# Fitting a minibinder to a DUF2255 family protein

A tryptophan, with its broad indole ring, is the most distinctive residue of this site on a DUF2255 family protein from unclassified Chloroflexota. Acidic, basic and hydrophobic side chains surround it, mostly on helices. All structures and binding outcomes below were computed from modelled interfaces, and none was measured.

Target sequence: MPTPESDAFPHLLVTRMDVAKEVDIETKSPDGKVHRVTIWIVVVEGAPYVRSVRGTRGRWYREITARKEGALHVGSRKVPVRPTKVRAPELIDEVSAALWRKYPKSSSLFSMLRYVTLDTTLRLDPA

Starting binder: MDREFERMLERFDERIRAAGLSRERRRLYRELKREAIRLAERTGDYELVRRLARIGFWLVIKDGDDEVIERFLRWIRRR

Structure prediction before any mutation:
């Protein structure tokens, strides 16, 4: 049985994620407190990917991976998302290339590439 | 030269050889490798430069536009 309409985001929404300079990610702690932080986002082969600049110690990363759900704020839209850890080295490299392509002049690019961030690469899908 | 950096270059040398790339793509790979080595030796930051080089090498393999690869080459030369 194929997974129905939740397999992929609508193409227009993916385009908005791709063109947006940044988005906010919304996560929830175990006690129910909601946290919202601005992050980078890139699109690779039609799907959005994110990384934690603080690595595995980043609060949004810990919360979204523990709960297996969160939301993106893309413009005025709140978009429910489900994270999947990217483990394939080739896909991690593709995300790194996308980050360079989108943010080549930002001083934060090097931090995103060197701090224990590569292992925090997540694919986001509709929740 | 740093051992992990050398292993990365060896792995990509093999991948480039096996990929059946155009003469232009193979030339771009050699130039990127040269610039990565120079940057790594100049800065001593083999971990960062390894990660930068992988971006360029992956662009060469992944069939991006040659212009994008040349833009990356110009970008890394300025580092």
């Amino acid at each position: 049985m194929p997974t129905p309409e939740s397999d992929a985001f609508p193409h227009l929404l993916v385009t908005r994620m791709d063109v947006a300079k940044e988005v906010d990610i919304e996560t929830k702690s175990p006690d129910g407190k909601v946290h919202r932080v601005t992050i980078w986002i890139v699109v690779v082969e039609g799907a959005p990917y994110v990384r934690s600049v603080r690595g595995t110690r980043g609060r949004w990363y810990r919360e979204i991976t523990a709960r297996k759900e969160g939301a993106l704020h893309v413009g005025s839209r709140k978009v429910p998302v489900r994270p999947t850890k990217v483990r394939a080295p080739e896909l991690i490299d593709e995300v790194s290339a996308a980050l360079w392509r989108k943010y080549p002049k930002s001083s934060s690019l090097f931090s995103m590439l060197r701090y224990v961030t590569l292992d925090t690469t997540l694919r986001l899908d509709p929740a | 030269m740093d051992r992990e950096f050398e292993r990365m270059l060896e792995r990509f040398d093999e991948r480039i050889r096996a990929a059946g790339l155009s003469r232009e793509r193979r030339r771009l790979y050699r130039e990127l490798k040269r610039e990565a080595i120079r940057l790594a030796e100049r800065t001593g930051d083999y971990e960062l430069v390894r990660r930068l080089a992988r971006i360029g090498f992956w662009l060469v393999i992944k069939d991006g536009d040659d212009e994008v690869i040349e833009r990356f080459l110009r970008w890394i030369r300025r580092r």

The 79-residue binder faced the target mainly with helices 3 and 4. Each mutant was made from, and compared with, the best design so far, called the reference. Residues numbered up to 79 below belong to the binder, and higher numbers belong to the target.

## Mutant 1: R38→E + E70→R

Neither R38 in helix 2 nor E70 in helix 4 had a steady contact with the target. Predicted binding improved with the two charge reversals, and this mutant became the reference. The new residues also stayed off the target, so contacts did not explain the gain.

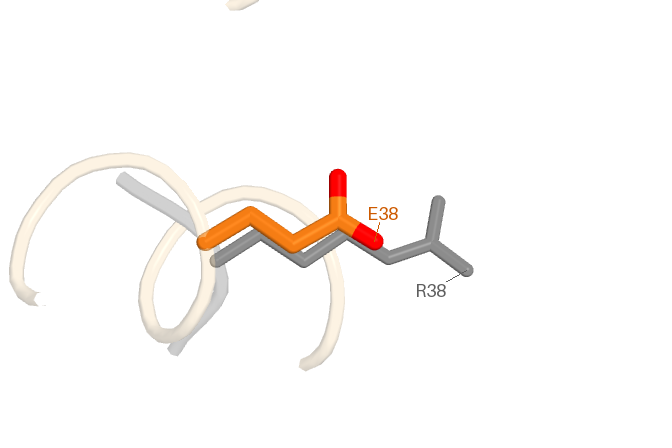
R38→E is shown with no target residue nearby; close-ups use gray for old side chains, orange for new ones and blue for the target. These views use one predicted model apiece and draw its polar contacts as dashes; the discussion ignores those that don't recur across predictions.

## Mutant 2: R71→G + F72→A

In helix 4, F72 packed against the target's W100, which R71 only grazed. The mutant was predicted to bind far less tightly than the reference and was dropped. It could not be placed confidently on the target. Alanine may have left the indole uncovered, and flexible glycine may have loosened the helix.

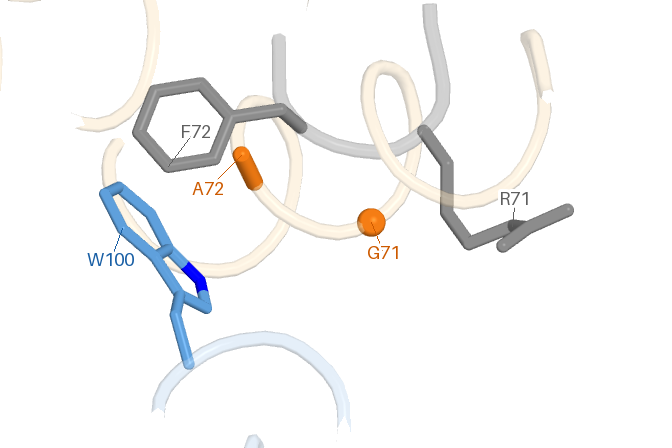
R71→G + F72→A are shown with the target's W100.

## Mutant 3: D45→N + D63→S + R70→E

The loop residues D45 and D63 formed salt bridges with the target's R114 and R101, respectively, while R70 had no steady partner. This variant looked like a worse binder in the prediction and was not kept. The binder shifted, N45 and E70 made no lasting contact, and S63 only brushed R101. Losing two salt bridges could have contributed, as could undoing part of mutant 1.

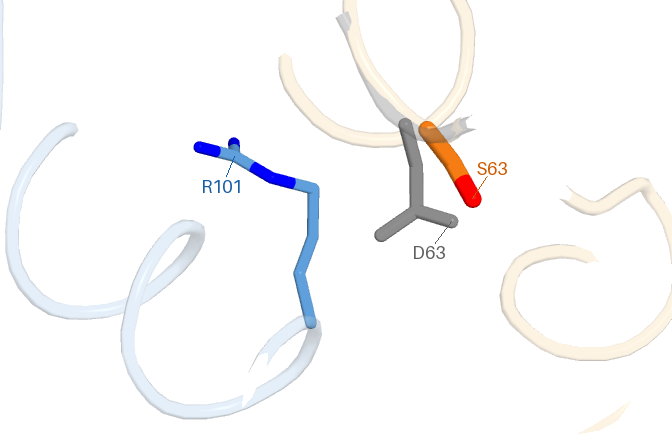
D63→S is shown with the target's R101, the old binder overlaid on the new pose.

## Mutant 4: M8→L

M8 lay in helix 1, without steady target contact. Predicted binding worsened sharply with leucine, and methionine stayed. L8 did not engage the target either, but the binder moved, separating L52 from the target's F110 and I55 from L113. The branched side chain may have altered the packing of the binder's own helices.

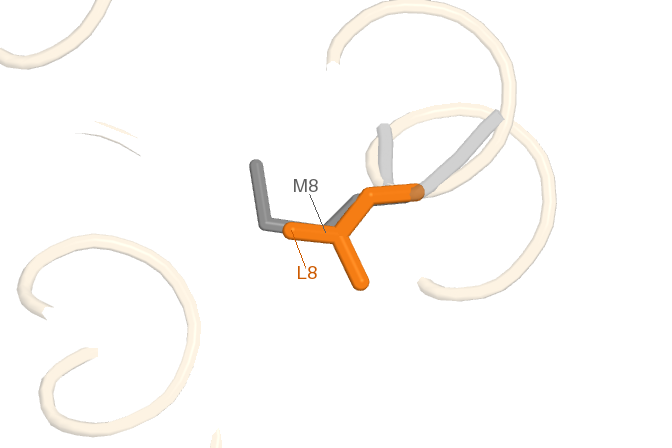
M8→L is shown with the old binder overlaid on the new pose and no target residue nearby.

## Mutant 5: L52→V + K62→M

In helix 3, L52 rested on the target's F110 and L113, and K62 formed a salt bridge with E94. The mutant was expected to bind much less tightly and was discarded. In a shifted pose, the shorter V52 lost its contacts, while M62 lay against A97 and A98. That new packing apparently could not replace the lost charge pair and leucine contacts.

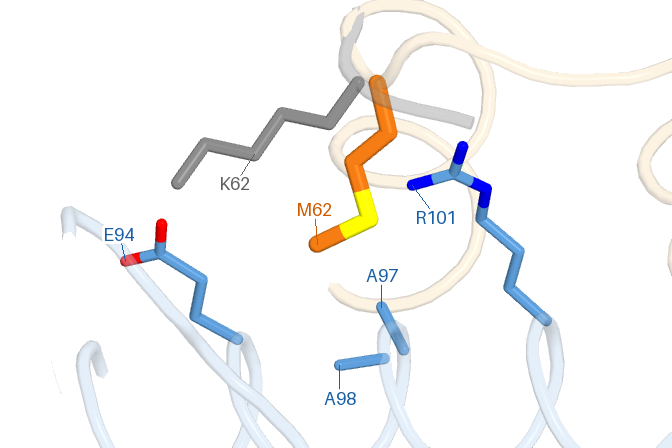
K62→M is shown with the target's E94, A97, A98 and R101, the old binder overlaid on the new pose.

## Mutant 6: W58→S + W75→Y + R79→Q

W58 in helix 3 packed on the target's E90 and D93 and hydrogen-bonded to D93. W75 in helix 4 touched W100, L109 and F110 and bonded to the P104 backbone, while the terminal R79 leaned on F110. The variant looked like a better binder in the model and became the reference.

S58 now hydrogen-bonded to E94, Y75 packed against W100, F110 and L113, and Q79 had no steady contact. The binder shifted, bringing I55 onto D93 and L59 onto A97, while D63 lost its salt bridge. A small hydroxyl may suit the acidic patch better than a bulky indole, though no mutation could be credited individually.

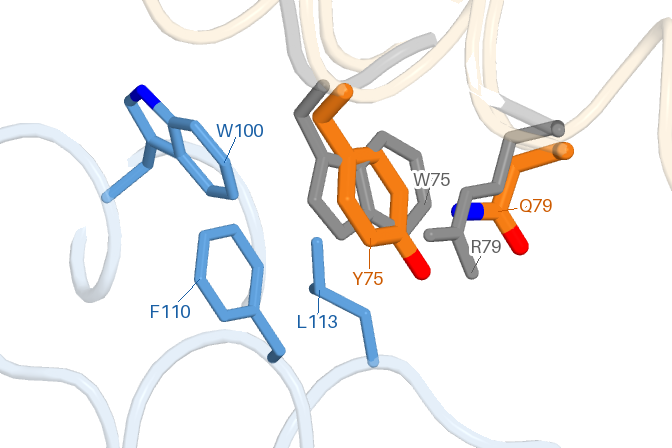
W75→Y + R79→Q are shown with the target's W100, F110 and L113, the old binder overlaid on the new pose.

## Mutant 7: R11→E + D63→A + D66→P

D63 made a backbone hydrogen bond with the target's R101, whereas R11 in helix 1 and D66 at the start of helix 4 had no steady contacts. Computed binding worsened greatly, and the set was rejected. A63 packed on R101, as did K62, and R51 left L118 and paired with D93. E11 and P66 stayed clear of the target, and the contacts offered no obvious cause.

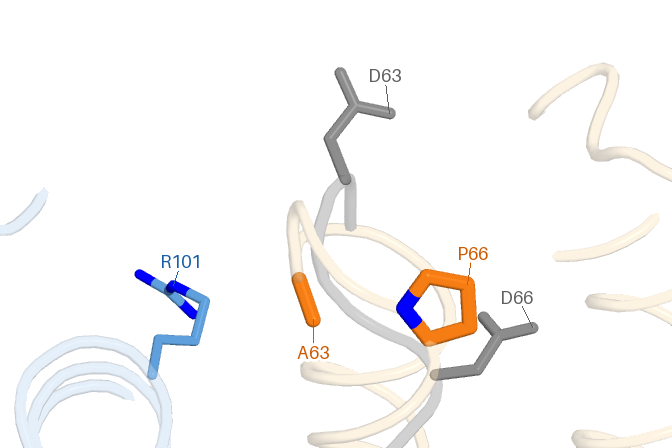
D63→A + D66→P are shown with the target's R101.

## Mutant 8: I55→Y + L59→Y

These helix 3 residues sat centrally, I55 on the target's D93, S96 and A97, and L59 on A97, W100 and R101, with a backbone hydrogen bond to R101. The mutant was predicted to bind far more weakly and was abandoned. No reliable pose emerged. Two aromatic rings were probably too bulky where the helices met closely around the small A97.

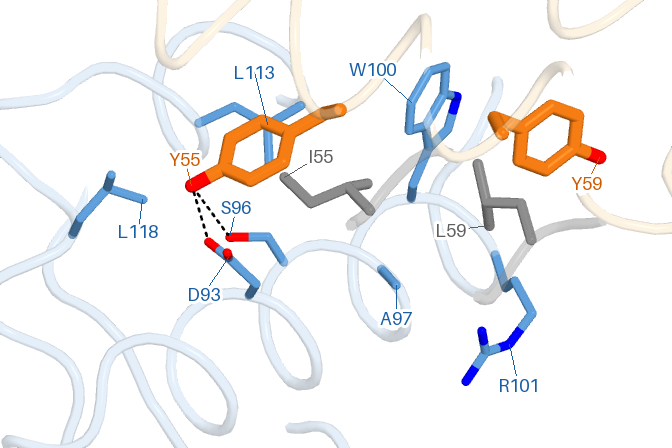
I55→Y + L59→Y are shown with target residues including D93, S96, A97, W100 and R101.

## Mutant 9: V49→A

V49 in helix 3 had no steady target contact. The alanine variant looked like a better binder in the calculation and became the reference. A49 likewise stayed off the target. Alanine favors helices more than β-branched valine does, so it may have steadied the helix that carried much of the interface.

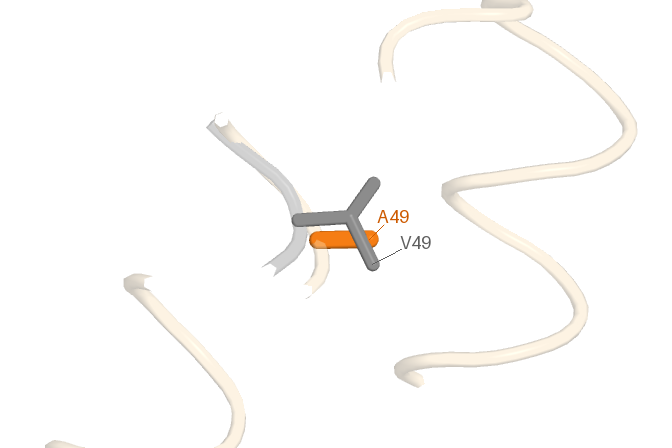
V49→A is shown with no target residue close enough to draw.

## Mutant 10: L59→A

L59 packed against the target's A97, W100 and R101. Predicted binding worsened severely with alanine, and leucine was retained. The complex had no dependable pose. This single mutation suggested that leucine filled a space that a methyl group could not; with mutant 8, it pointed to a medium-sized hydrophobic side chain here.

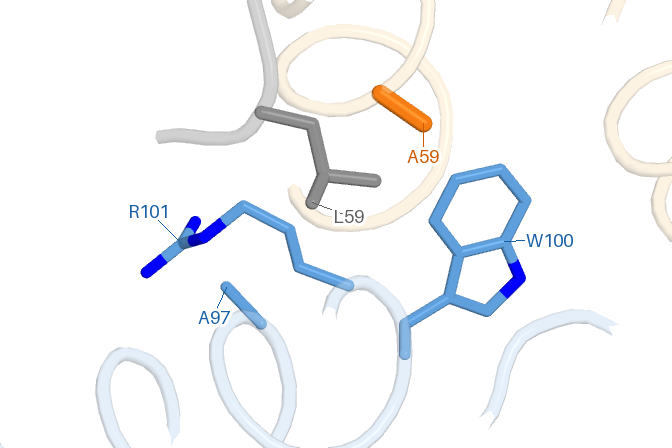
L59→A is shown with the target's A97, W100 and R101.

## Mutant 11: R51→M + R54→K + F72→W

In helix 3, R51 lay against the target's L118, and R54 packed on E90 and D93, forming a salt bridge with the latter. F72 touched W100. The mutant was expected to bind much less tightly and was set aside. Its placement on the target was uncertain. Lysine keeps arginine's charge but lacks its broad bonding group, methionine has neither, and tryptophan may have crowded W100; any of these could have mattered.

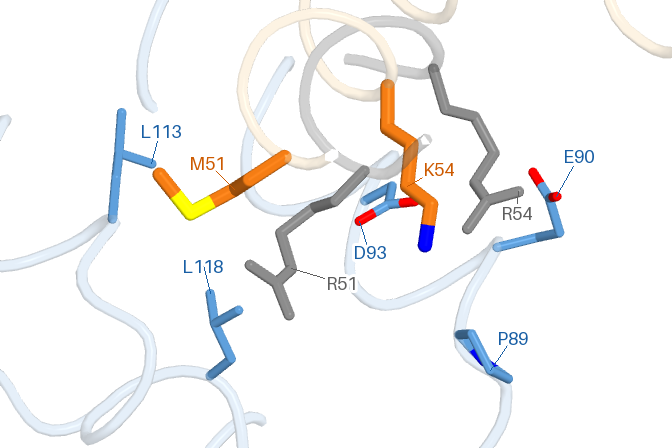
R51→M + R54→K are shown with target residues including E90, D93 and L118.

## Mutant 12: L48→E + S58→W + Y75→F

L48 in helix 3 had no steady contact, S58 hydrogen-bonded to the target's E94, and Y75 touched W100, F110 and L113. The variant looked like a far worse binder in the model and was not adopted. E48 found no partner, W58 traded the hydrogen bond for packing on E94 and A97, and F75 no longer reached L113. V68 also left W100 and P104. The result was consistent with useful hydroxyls at 58 and 75, although the added charge at 48 could also have hurt.

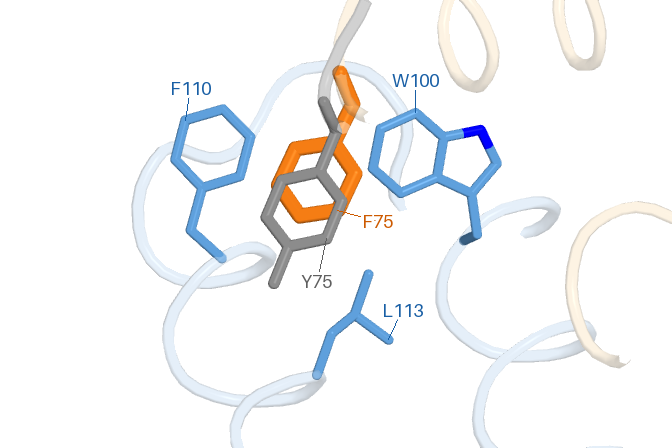
Y75→F is shown with the target's W100, F110 and L113.

## Mutant 13: R51→F + R71→V + Y75→S

R51 touched the target's L118, R71 hydrogen-bonded to the P104 backbone, and Y75 lay among W100, F110 and L113. Modelled binding worsened markedly, leaving the reference in place. No trustworthy arrangement was found. Valine has no side-chain donor for P104, and serine was probably too small for the hydrophobic cluster.

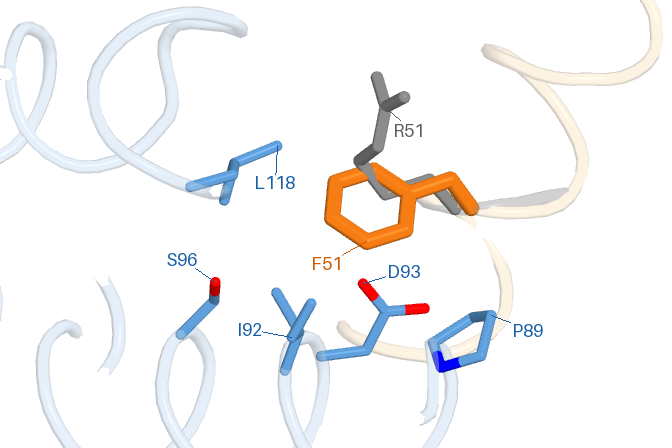
R51→F is shown with target residues including P89, D93 and L118, the variant overlaid on the earlier design's pose.

## Mutant 14: R51→E + K62→S

R51 rested on the target's L118, and K62 paired with E94. The mutant was predicted to bind far less tightly and was dropped. It adopted a different pose, with E51 forming a salt bridge to R114 and a hydrogen bond to the Y115 backbone, and S62 touching W100. Removing two positive charges and adding a negative one probably disfavored the original position beside D93 and E94.

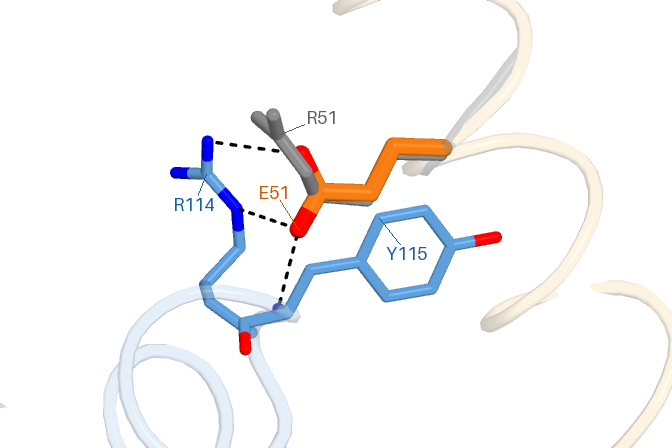
R51→E is shown with the target's R114 and Y115, the old binder overlaid on the new pose.

## Mutant 15: V68→L + F72→Y + Y75→R

All three helix 4 residues touched the target's W100; V68 also met P104, and Y75 met F110 and L113. This variant looked like a much worse binder in the prediction and was rejected. All three replacements still reached W100, but L68 exchanged P104 for R101, and R75 lost L113. Added bulk and polarity may have fitted this hydrophobic patch poorly.

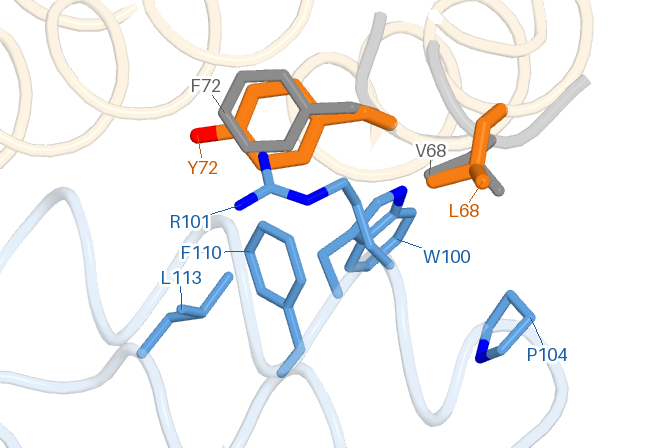
V68→L + F72→Y are shown with target residues including W100, R101 and P104.

## Mutant 16: D63→K + R71→N + F72→V

D63 now only grazed the target's R101, R71 bonded to the P104 backbone, and F72 packed on W100. Predicted binding worsened, and the mutations were not kept. K63 remained marginal, N71 lost the hydrogen bond, and V72 still packed on W100. Asparagine was probably too short, while valine's remaining contact may explain why the loss was smaller than in mutant 2.

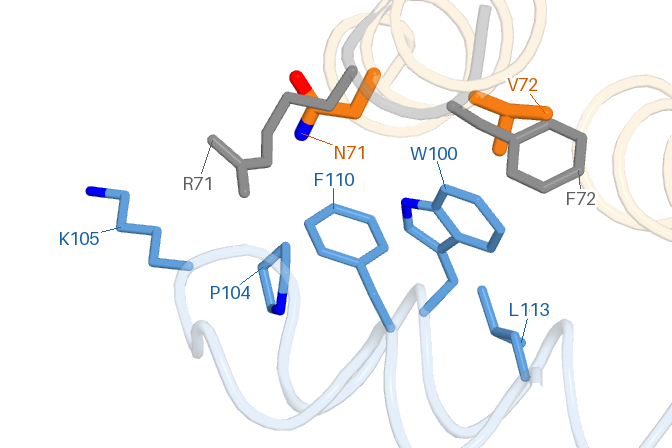
R71→N + F72→V are shown with target residues including W100, P104 and F110.

## Mutant 17: I55→A + D63→E + R71→P

I55 covered the target's D93, S96 and A97, D63 brushed R101, and R71 bonded to the P104 backbone. The mutant was computed to bind far more weakly and was discarded. E63 packed on R101, but A55 scarcely reached the target, P71 lost the bond, and V68 left W100 and P104. New contacts with Y115 evidently did not compensate. Alanine probably left a gap, and proline may have distorted helix 4.

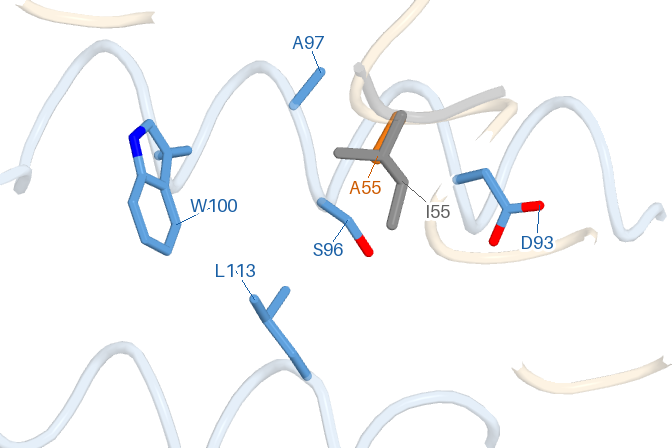
I55→A is shown with target residues including D93, S96 and A97.

## Mutant 18: K62→P + D65→E

K62 formed its salt bridge with the target's E94, while the loop residue D65 had no steady contact. The variant looked like a far worse binder in the model and was not retained. Neither new residue engaged the target, and V68 lost P104. As in mutants 5 and 14, replacing K62 accompanied a large loss, suggesting that its charge pair mattered. Proline could also have disturbed the end of helix 3.

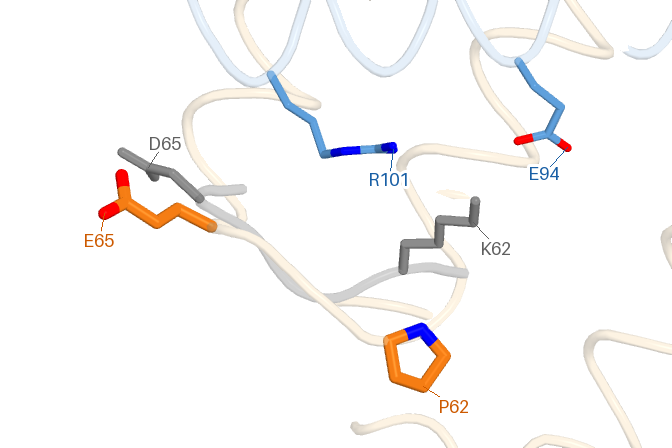
K62→P + D65→E are shown with the target's E94 and R101.

## Mutant 19: D63→A + D66→P + R71→K

D63 lightly touched the target's R101, D66 had no steady partner, and R71 bonded to the P104 backbone. Predicted binding improved, and this mutant became the reference. K71 kept the hydrogen bond and packed on W100 and P104, while A63 and K62 both lay against R101. P66 stayed off the target, at a helix start where proline is often tolerated.

Mutant 7 had also contained A63 and P66, but included R11→E and lacked R71→K and V49→A. The shared pair was therefore not harmful in every setting, although the comparison did not isolate lysine's contribution.

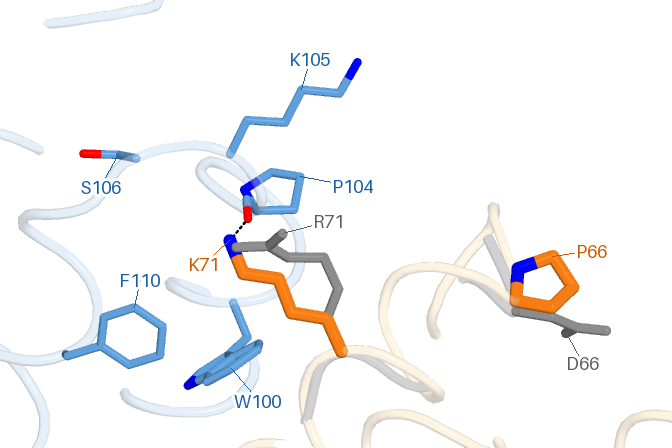
R71→K + D66→P are shown with target residues including W100, P104 and K105.

## What the target wants from a binder

Mutant 19 was the best design overall, with a confidently modelled interface and far better predicted binding than the starting binder. It carried R38→E + V49→A + W58→S + D63→A + D66→P + E70→R + R71→K + W75→Y + R79→Q.

Final binder: MDREFERMLERFDERIRAAGLSRERRRLYRELKREAIELAERTGDYELARRLARIGFSLVIKAGDPEVIRKFLRYIRRQ

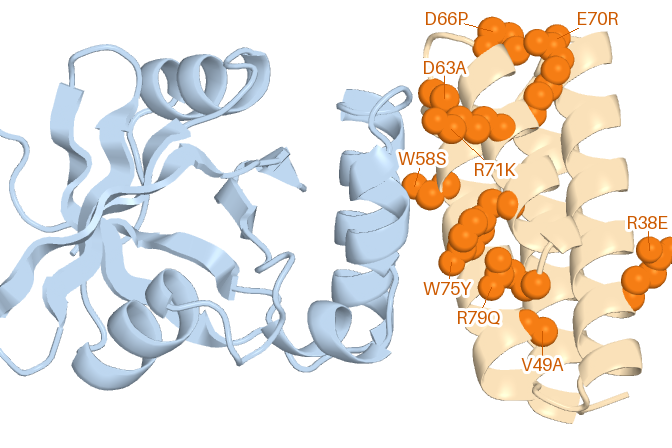
The final complex is shown with the target in pale blue, the binder in pale orange and side chains that differ from the start as orange spheres.

The predictions favored close hydrophobic packing around the target's W100. In helix 3, medium-sized aliphatic residues, I55 and L59, covered the stretch around A97, with the clearest evidence for L59. In helix 4, V68, F72 and Y75 surrounded the indole, the tyrosine also reaching F110 and L113. A long hydrogen-bond donor at 71, lysine in the best design, spanned W100 and the P104 backbone.

Along the target's acidic E90, D93 and E94, the predictions favored arginines at binder positions 51 and 54, a small hydroxyl at 58 and lysine at 62. Most of these preferences came from combined mutations and remain inferences.

The changes to avoid, by these predictions, were shrinking or enlarging the central hydrophobic residues, removing positive charge beside the acidic patch, and placing glycine or proline within the contacting helices. Positions away from the target also deserved care, since the modelled interface favored alanine at 49 and methionine at 8.